A helical surface that mixes greasy side chains with charged ones poses an awkward problem: a binder must cover the hydrocarbon without stranding the charges away from water. Such was the site on this target, a TATA-binding protein interacting protein from Lentinula, or possibly one domain of it. The binder was a nanobody, numbered here sequentially along its chain rather than by an antibody scheme.

Target: MRPWTHKVDDGLEARKTAYETMYTLLDTCLHKLDLRLFLERVVLGLADDSDETKVICHMMLFRLSQVAPAAVSQRLDEATPQLEKTMKVATVTKDIVKQDLERAAELQRSALRAVAALSKIGAAQV

Starting nanobody: QVQLVESGGGLVQAGGSLRLSCAASGSISSADAVGWYRQAPGKQRELVAAILINGTTYYADSVKGRFTLSRDNAKNTVYLQMNSLKPEDTAVYYCNVIEDREYWGQGTQVTVSS

Computed backbone of the complex, before any changes:
Amino acid sequence: MRPWTHKVDDGLEARKTAYETMYTLLDTCLHKLDLRLFLERVVLGLADDSDETKVICHMMLFRLSQVAPAAVSQRLDEATPQLEKTMKVATVTKDIVKQDLERAAELQRSALRAVAALSKIGAAQV
Amino acid sequence: QVQLVESGGGLVQAGGSLRLSCAASGSISSADAVGWYRQAPGKQRELVAAILINGTTYYADSVKGRFTLSRDNAKNTVYLQMNSLKPEDTAVYYCNVIEDREYWGQGTQVTVSS
Repeated sequence: MRPWTHKVDDGLEARKTAYETMYTLLDTCLHKLDLRLFLERVVLGLADDSDETKVICHMMLFRLSQVAPAAVSQRLDEATPQLEKTMKVATVTKDIVKQDLERAAELQRSALRAVAALSKIGAAQV
Repeated sequence: QVQLVESGGGLVQAGGSLRLSCAASGSISSADAVGWYRQAPGKQRELVAAILINGTTYYADSVKGRFTLSRDNAKNTVYLQMNSLKPEDTAVYYCNVIEDREYWGQGTQVTVSS
């Protein structure tokens, strides 16, 4: 029972499914969620190796900034630097296929949209 | 609907300066974010600079210290002052506004010759 070492992220599909399920729960069961624990997981996902996972977490932060801004405000110091890092990353483009170029641009815009939403409640983040 | 029109692009020698303008057809004072992206041939469109509704600004590392983003809410205009231009800054520059939805301008060409 040992963790194996791989170049491939073996947990990607499970993590993606878990974050997608979180998004569904947010959309349907907001008032039943422990928002502190929920946001802890969302913030962890901002640093995930998967761009798709990051985008899902951006969408959840955007939604939470609108429906539960007080809870999001508790995590601004953790979330904002991760979003800024993602927003500023430039992808090397000479060896990249067109679809990868479009995904990288989408990730930057997704992060910008999320940090912009946080800034609307982030007056306390002076 | 908000329409965005960029202007101020052109040909400039390395070390020179340009000022890009983005005129919006409506108020941008309530926009969540406004900014500039650029796209060189065969490359992704990349963020150059953005300013949030709370006034926070972001710059790509490659342009920090050389470019300055500002806006004039009375004129519904966003500016990008580009100083110390390098050939690597050659691209089509696009204005972007995030409000109720995302809006893009048509782009303006900036060409920096060595």

All structures and changes in binding came from computation, with nothing measured at the bench. Each design was built on, and compared with, the best one so far, called the working design.

The first design changed the nanobody's tyrosine 58 to lysine. This CDR2 tyrosine had hydrogen-bonded to the target's Glu84 and lain against Glu84, Met87 and Val115. The result was expected to be a weaker binder, and no reliable pose emerged. Lysine could in principle pair with glutamate, but probably made a poor substitute for a broad ring.

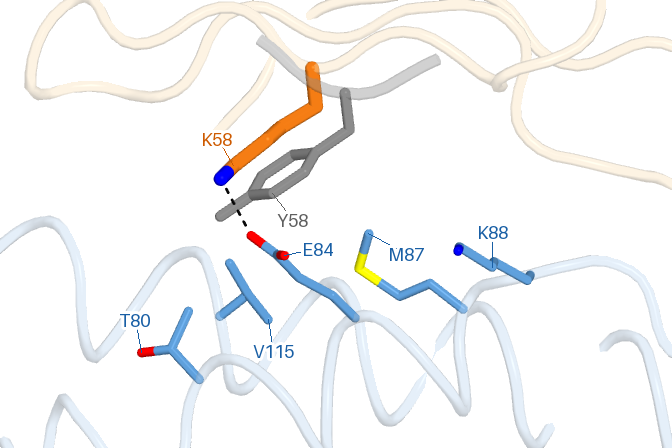
Tyrosine 58 to lysine near target Glu84, Met87 and Val115, with the old side chain gray, the new one orange and target residues blue. Here and below, any dashes link polar atoms that lie close in one sampled model; the text follows the consensus of the predictions, so the two can differ.

Mutating the same tyrosine 58 to isoleucine offered those target residues pure hydrocarbon. This too was expected to hurt, and its placement was uncertain. Greasiness alone apparently could not replace the tyrosine's reach, flat shape or hydroxyl.

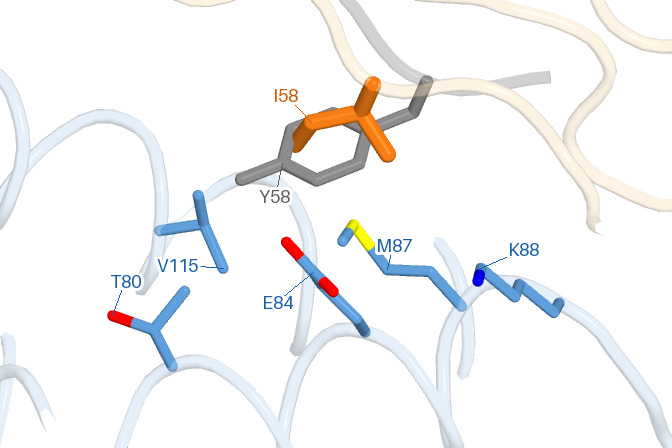
Tyrosine 58 to isoleucine, beside target Glu84, Met87 and Val115.

Next came leucine 52 to phenylalanine, at a CDR2 position touching the target's Val115, Ala116 and Ser119. The mutation was expected to help, and this became the working design. The ring kept those partners and reached target Leu112, plausibly covering more of the nonpolar helix face. Nearby, the binder's Leu47 gained packing against Gln108 and Leu112, and its Ile53 against Ser119. Binder Ala50 drew away from Leu112 and Tyr58 lost Glu84, suggesting that their former contacts were dispensable.

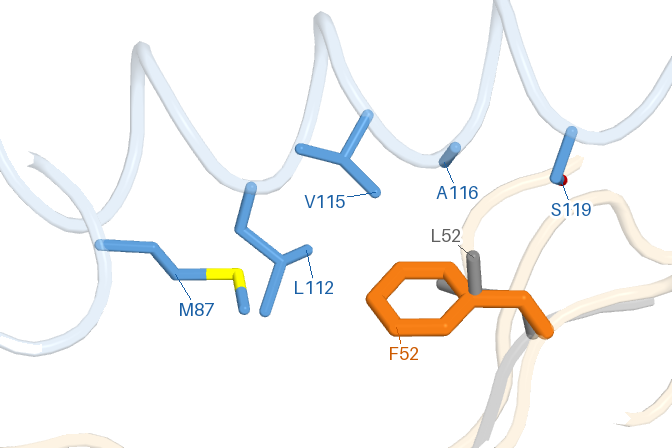
Leucine 52 to phenylalanine, with target Leu112, Val115, Ala116 and Ser119.

Alanine 50 to phenylalanine enlarged a CDR2 residue that now only grazed the target's Leu112. Predicted binding was essentially unchanged, so the mutation was set aside. Both the new ring and the binder's Tyr37 settled against Leu112, and Tyr58 hydrogen-bonded to the backbone of target Met87. However, Phe52 lost target Ser119, so gains and losses may have cancelled.

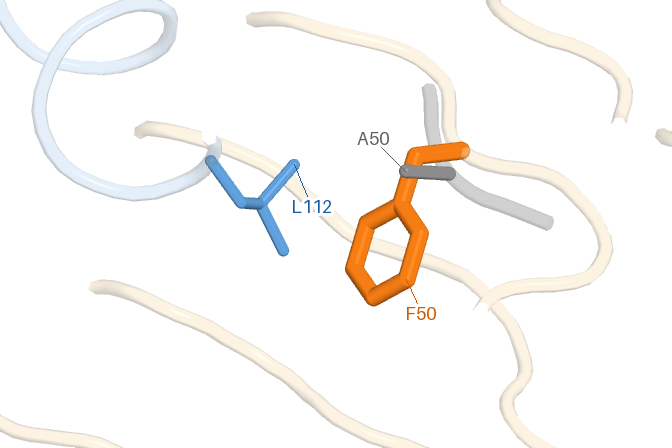
Alanine 50 to phenylalanine, next to target Leu112.

In CDR3, glutamate 102 to tyrosine replaced a residue that formed a salt bridge with the target's Arg113. The design was expected to be a much weaker binder. It had no dependable pose, though losing a negative charge beside an arginine-rich stretch was a likely cause.

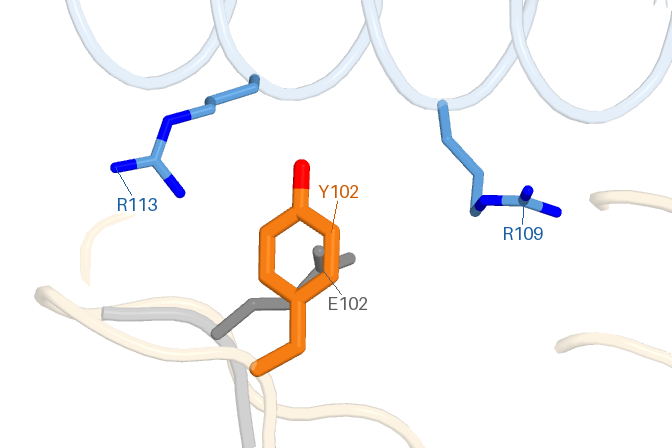
Glutamate 102 to tyrosine, near target Arg109 and Arg113.

Aspartate 32 to asparagine neutralized a CDR1 residue that touched the target's Ala116 and Lys120 and made a salt bridge with the lysine. This was expected to make little difference, and was not kept. Asparagine preserved both packing contacts, while the binder's Glu102 gained packing against target Arg113. The lost bridge may have been worth little, as is common for charge pairs exposed to water.

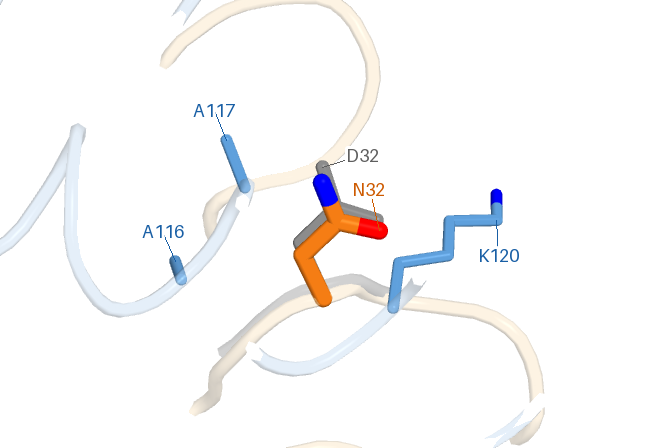
Aspartate 32 to asparagine, with target Ala116 and Lys120.

Another design combined isoleucine 53 to threonine, asparagine 54 to histidine and glutamate 102 to aspartate. In CDR2, Ile53 had rested on the target's Ser119, Lys120 and Ala123, and Asn54 on Ser119 and Ala123; Glu102 had paired with Arg113. Together they were expected to hurt badly, and the complex could not be placed with confidence. Reduced hydrocarbon, a bulkier neighbor or a shorter acid could each have contributed.

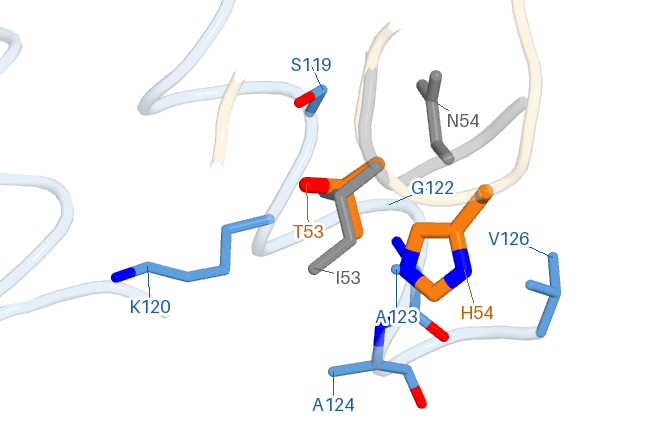
Isoleucine 53 to threonine and asparagine 54 to histidine, laid onto the earlier design's pose near target Ser119, Lys120 and Ala123.

Asparagine 54 to glutamine lengthened the side chain facing target Ser119 and Ala123 by one carbon. A much weaker binder was expected, with no trustworthy pose. Since the amide was retained, local geometry may have mattered, but the contacts did not explain so large a drop.

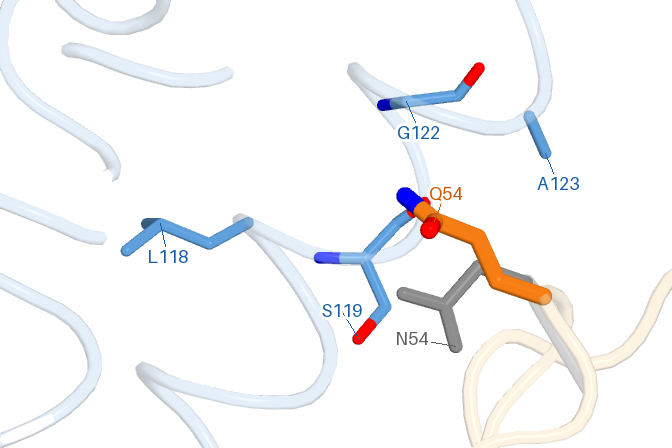
Asparagine 54 to glutamine, beside target Ser119 and Ala123.

Aspartate 32 to asparagine then returned with phenylalanine 52 to leucine and tyrosine 58 to leucine. The aspartate had paired with target Lys120, Phe52 had spanned Leu112 to Ser119, and Tyr58 had lain on Met87 and Lys88. The set was expected to hurt greatly and yielded no convincing pose. Because Asn32 alone had been neutral, suspicion fell on the loss of two rings.

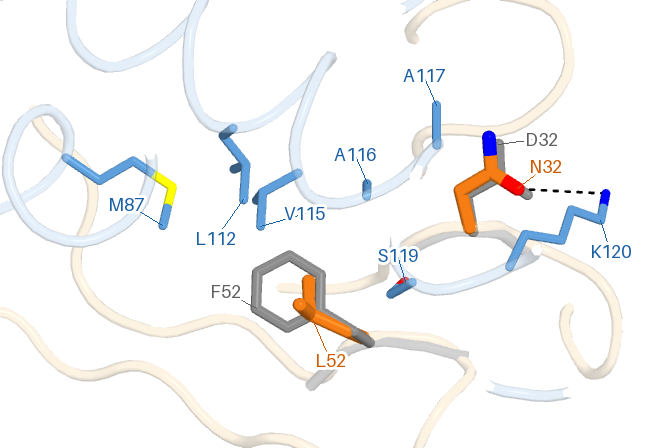
Phenylalanine 52 to leucine and aspartate 32 to asparagine, with target Leu112, Val115, Ala116, Ser119 and Lys120.

A different trio was aspartate 32 to asparagine, asparagine 54 to glutamine and glutamate 102 to glutamine. These positions had met the target at Lys120, at Ser119 and Ala123, and at Arg113, respectively. Binding was expected to be far weaker, and the pose was unresolved. Gln54 had done similar damage alone, so the cost of neutralizing both acids could not be separated out.

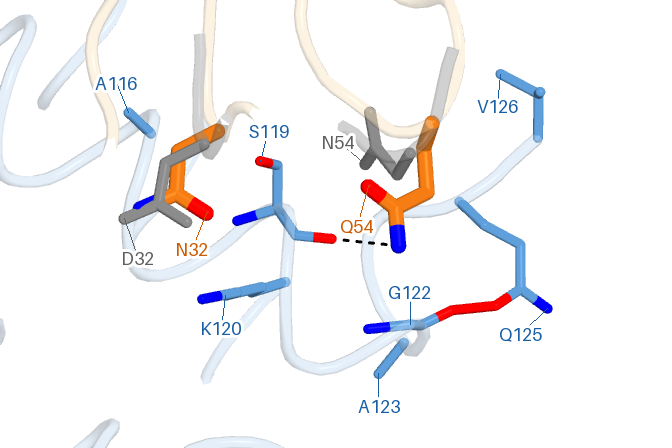
Aspartate 32 to asparagine and asparagine 54 to glutamine, near target Ala116, Ser119, Lys120 and Ala123.

Three adjacent mutations followed: phenylalanine 52 to leucine, isoleucine 53 to glutamate and asparagine 54 to arginine. The old residues had together covered the target helix from Leu112 to Ala123. Expected binding stayed about level, and the working design stood. Leu52 touched only target Ala116, but Glu53 formed a salt bridge with Lys120 and Arg54 rested on Ala123. The binder's Ala33 and Ala50 gained target Leu112 and its Glu46 reached Ala90, while Leu47 lost Leu112 and Tyr58 lost Lys88. New contacts, including the charge pair, may have offset the lost packing.

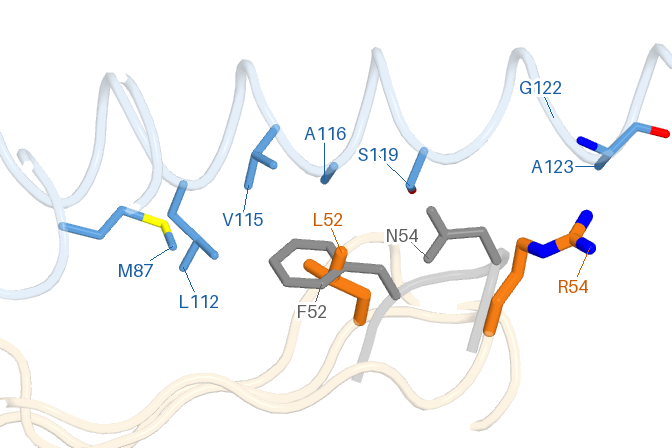
Phenylalanine 52 to leucine and asparagine 54 to arginine, with target Leu112, Ala116, Ser119 and Ala123.

Isoleucine 53 to serine was tried alongside asparagine 96 to arginine and glutamate 102 to tyrosine. Ile53 had covered target Ser119, Lys120 and Ala123, Asn96 in CDR3 had brushed Leu112, and Glu102 had bridged to Arg113. This was expected to be a weaker binder. The nanobody shifted, leaving Ser53 only skimming Ser119 and Lys120, and neither Arg96 nor Tyr102 with a lasting partner. Binder Asp32 also lost target Lys120, and Leu47 lost its backbone hydrogen bond to Gln108. The loosening seemed spread across the interface.

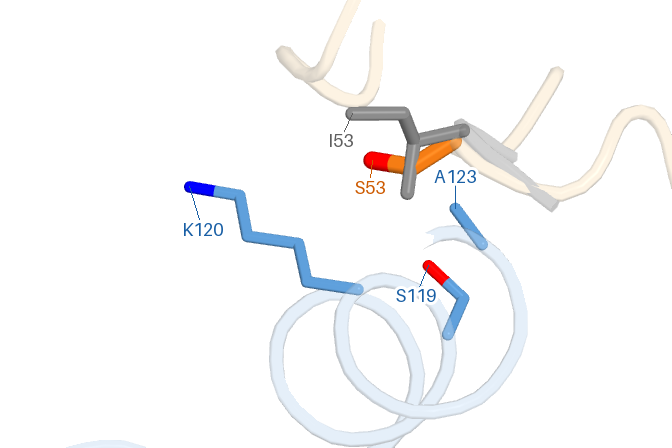
Isoleucine 53 to serine, one of three mutations in this design, near target Ser119, Lys120 and Ala123.

Isoleucine 53 to serine was also tested alone, trimming the side chain that lay on target Ser119, Lys120 and Ala123. It was expected to hurt severely and gave no reliable pose. Serine presumably supplied neither isoleucine's packing nor glutamate's charge pairing. Why it fared worse alone than in the preceding trio was unclear.

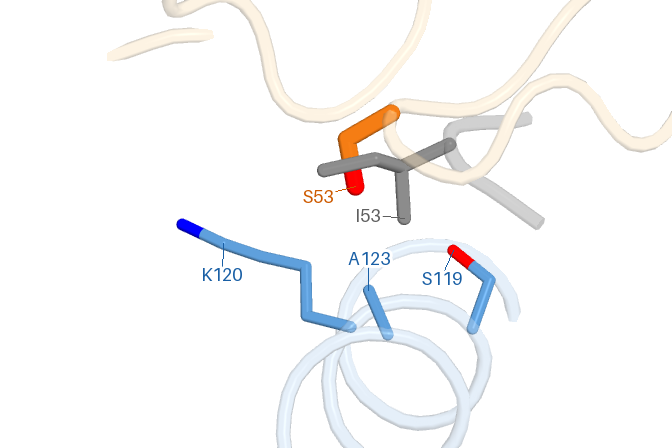
Isoleucine 53 to serine on its own, with target Ser119, Lys120 and Ala123.

Asparagine 54 to threonine put a branched side chain opposite target Ser119 and Ala123. This design was expected to bind much more weakly, and its position on the target was uncertain. Asparagine can adopt turn conformations that threonine disfavors, but that remained a guess, especially as arginine had been tolerated here in combination.

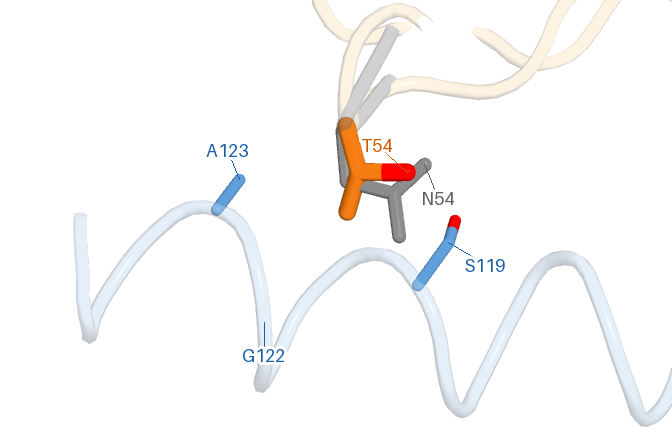
Asparagine 54 to threonine, laid onto the earlier design's pose beside target Ser119 and Ala123.

Next were aspartate 32 to glutamine, phenylalanine 52 to lysine and isoleucine 98 to leucine. Asp32 had paired with target Lys120, Phe52 had covered Leu112, Val115, Ala116 and Ser119, and Ile98 in CDR3 had touched Leu112 and Arg113. The expectation was a far weaker binder, with no credible pose. Putting a charge on the nonpolar patch was a plausible culprit, though it was never tested alone.

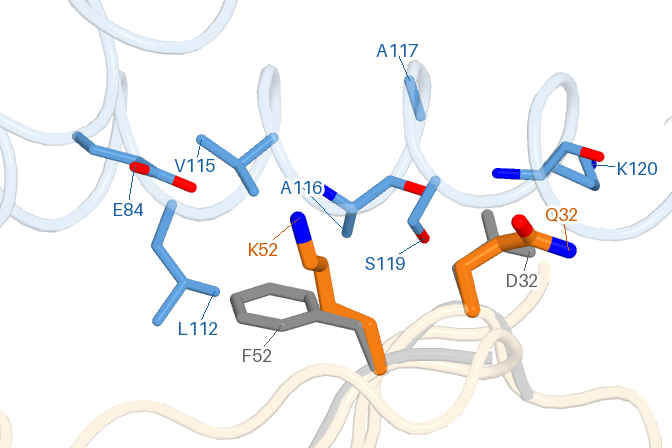
Phenylalanine 52 to lysine and aspartate 32 to glutamine, laid onto the earlier design's pose near target Leu112, Val115, Ala116 and Lys120.

Alanine 33 to methionine was joined with tyrosine 58 to leucine and isoleucine 98 to leucine. Ala33 in CDR1 had just reached target Ala116, Tyr58 had rested on Met87 and Lys88, and Ile98 on Leu112 and Arg113. These were expected to hurt considerably, and no firm pose resulted. Removing the ring at 58 fitted earlier losses, although crowding by methionine or reshaping at 98 could also have mattered.

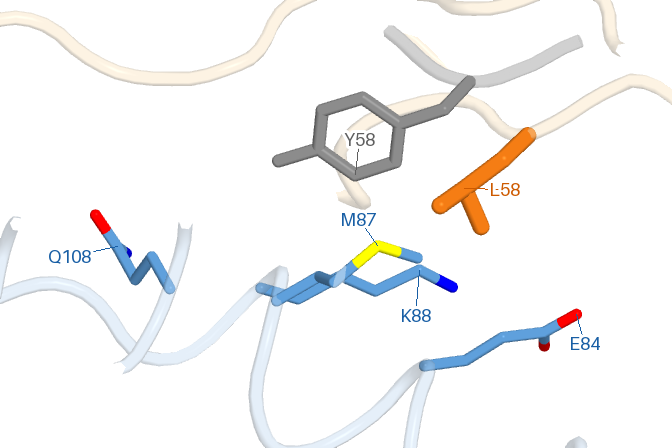
Tyrosine 58 to leucine, with target Met87 and Lys88.

Alanine 50 to phenylalanine reappeared with tyrosine 58 to phenylalanine and asparagine 96 to aspartate. Ala50 and Asn96 had both grazed target Leu112, while Tyr58 had lain on Met87 and Lys88. This was expected to be a stronger binder and became the working design. Phe50 pressed against Leu112, Phe58 kept the tyrosine's partners, and Asp96 made marginal contact with target Arg109, whose charge it might complement. Phe50 had been neutral alone and the other two were never isolated, so the credit belonged to the combination.

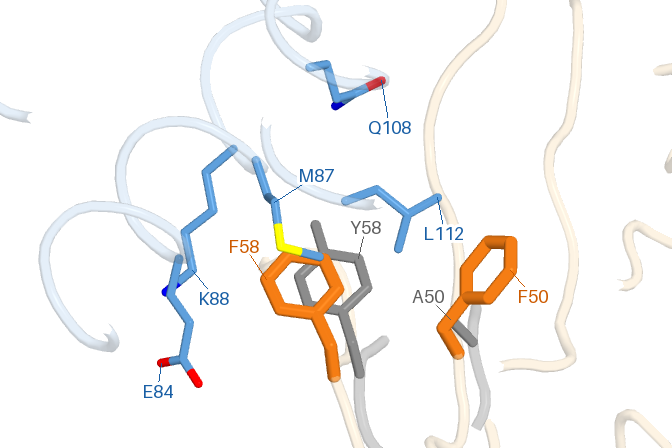
Tyrosine 58 to phenylalanine and alanine 50 to phenylalanine, with target Met87, Lys88 and Leu112.

That design was the best overall, carrying Phe50, Phe52, Phe58 and Asp96. It was expected to be a far stronger binder than the starting nanobody, although its modelled interface was only moderately confident.

Final nanobody: QVQLVESGGGLVQAGGSLRLSCAASGSISSADAVGWYRQAPGKQRELVAFIFINGTTFYADSVKGRFTLSRDNAKNTVYLQMNSLKPEDTAVYYCDVIEDREYWGQGTQVTVSS

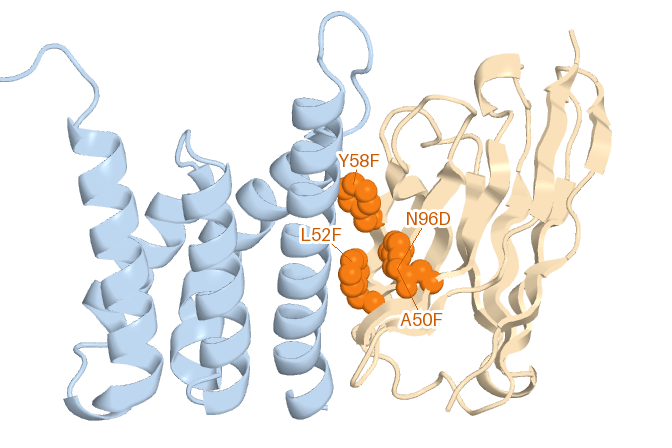
The final complex, with the target pale blue, the nanobody pale orange and side chains that differ from the start as orange spheres.

For this target, the predictions favored a hydrophobic center with acids around it. The target's Leu112 was the hub, covered by the binder's Tyr37, Phe50, Phe52 and Ile98, with the ring at 52 extending over Val115, Ala116 and Ser119. Position 58 did best with an aromatic ring against target Met87 and Lys88, with no apparent need for a hydroxyl. Binder Ile53 and Asn54 held the far end of the helix, while framework residues Gln44 and Leu47 met target Leu101 and Gln108.

Among the binder's acids, Glu102 paired with target Arg109 and Arg113 and looked worth keeping, Asp61 paired with Lys88, and Asp32 could give up its charge beside Lys120 at little predicted cost. The predictions argued against lysine or aliphatic residues at 58, serine at 53, glutamine or threonine at 54, and tyrosine at 102.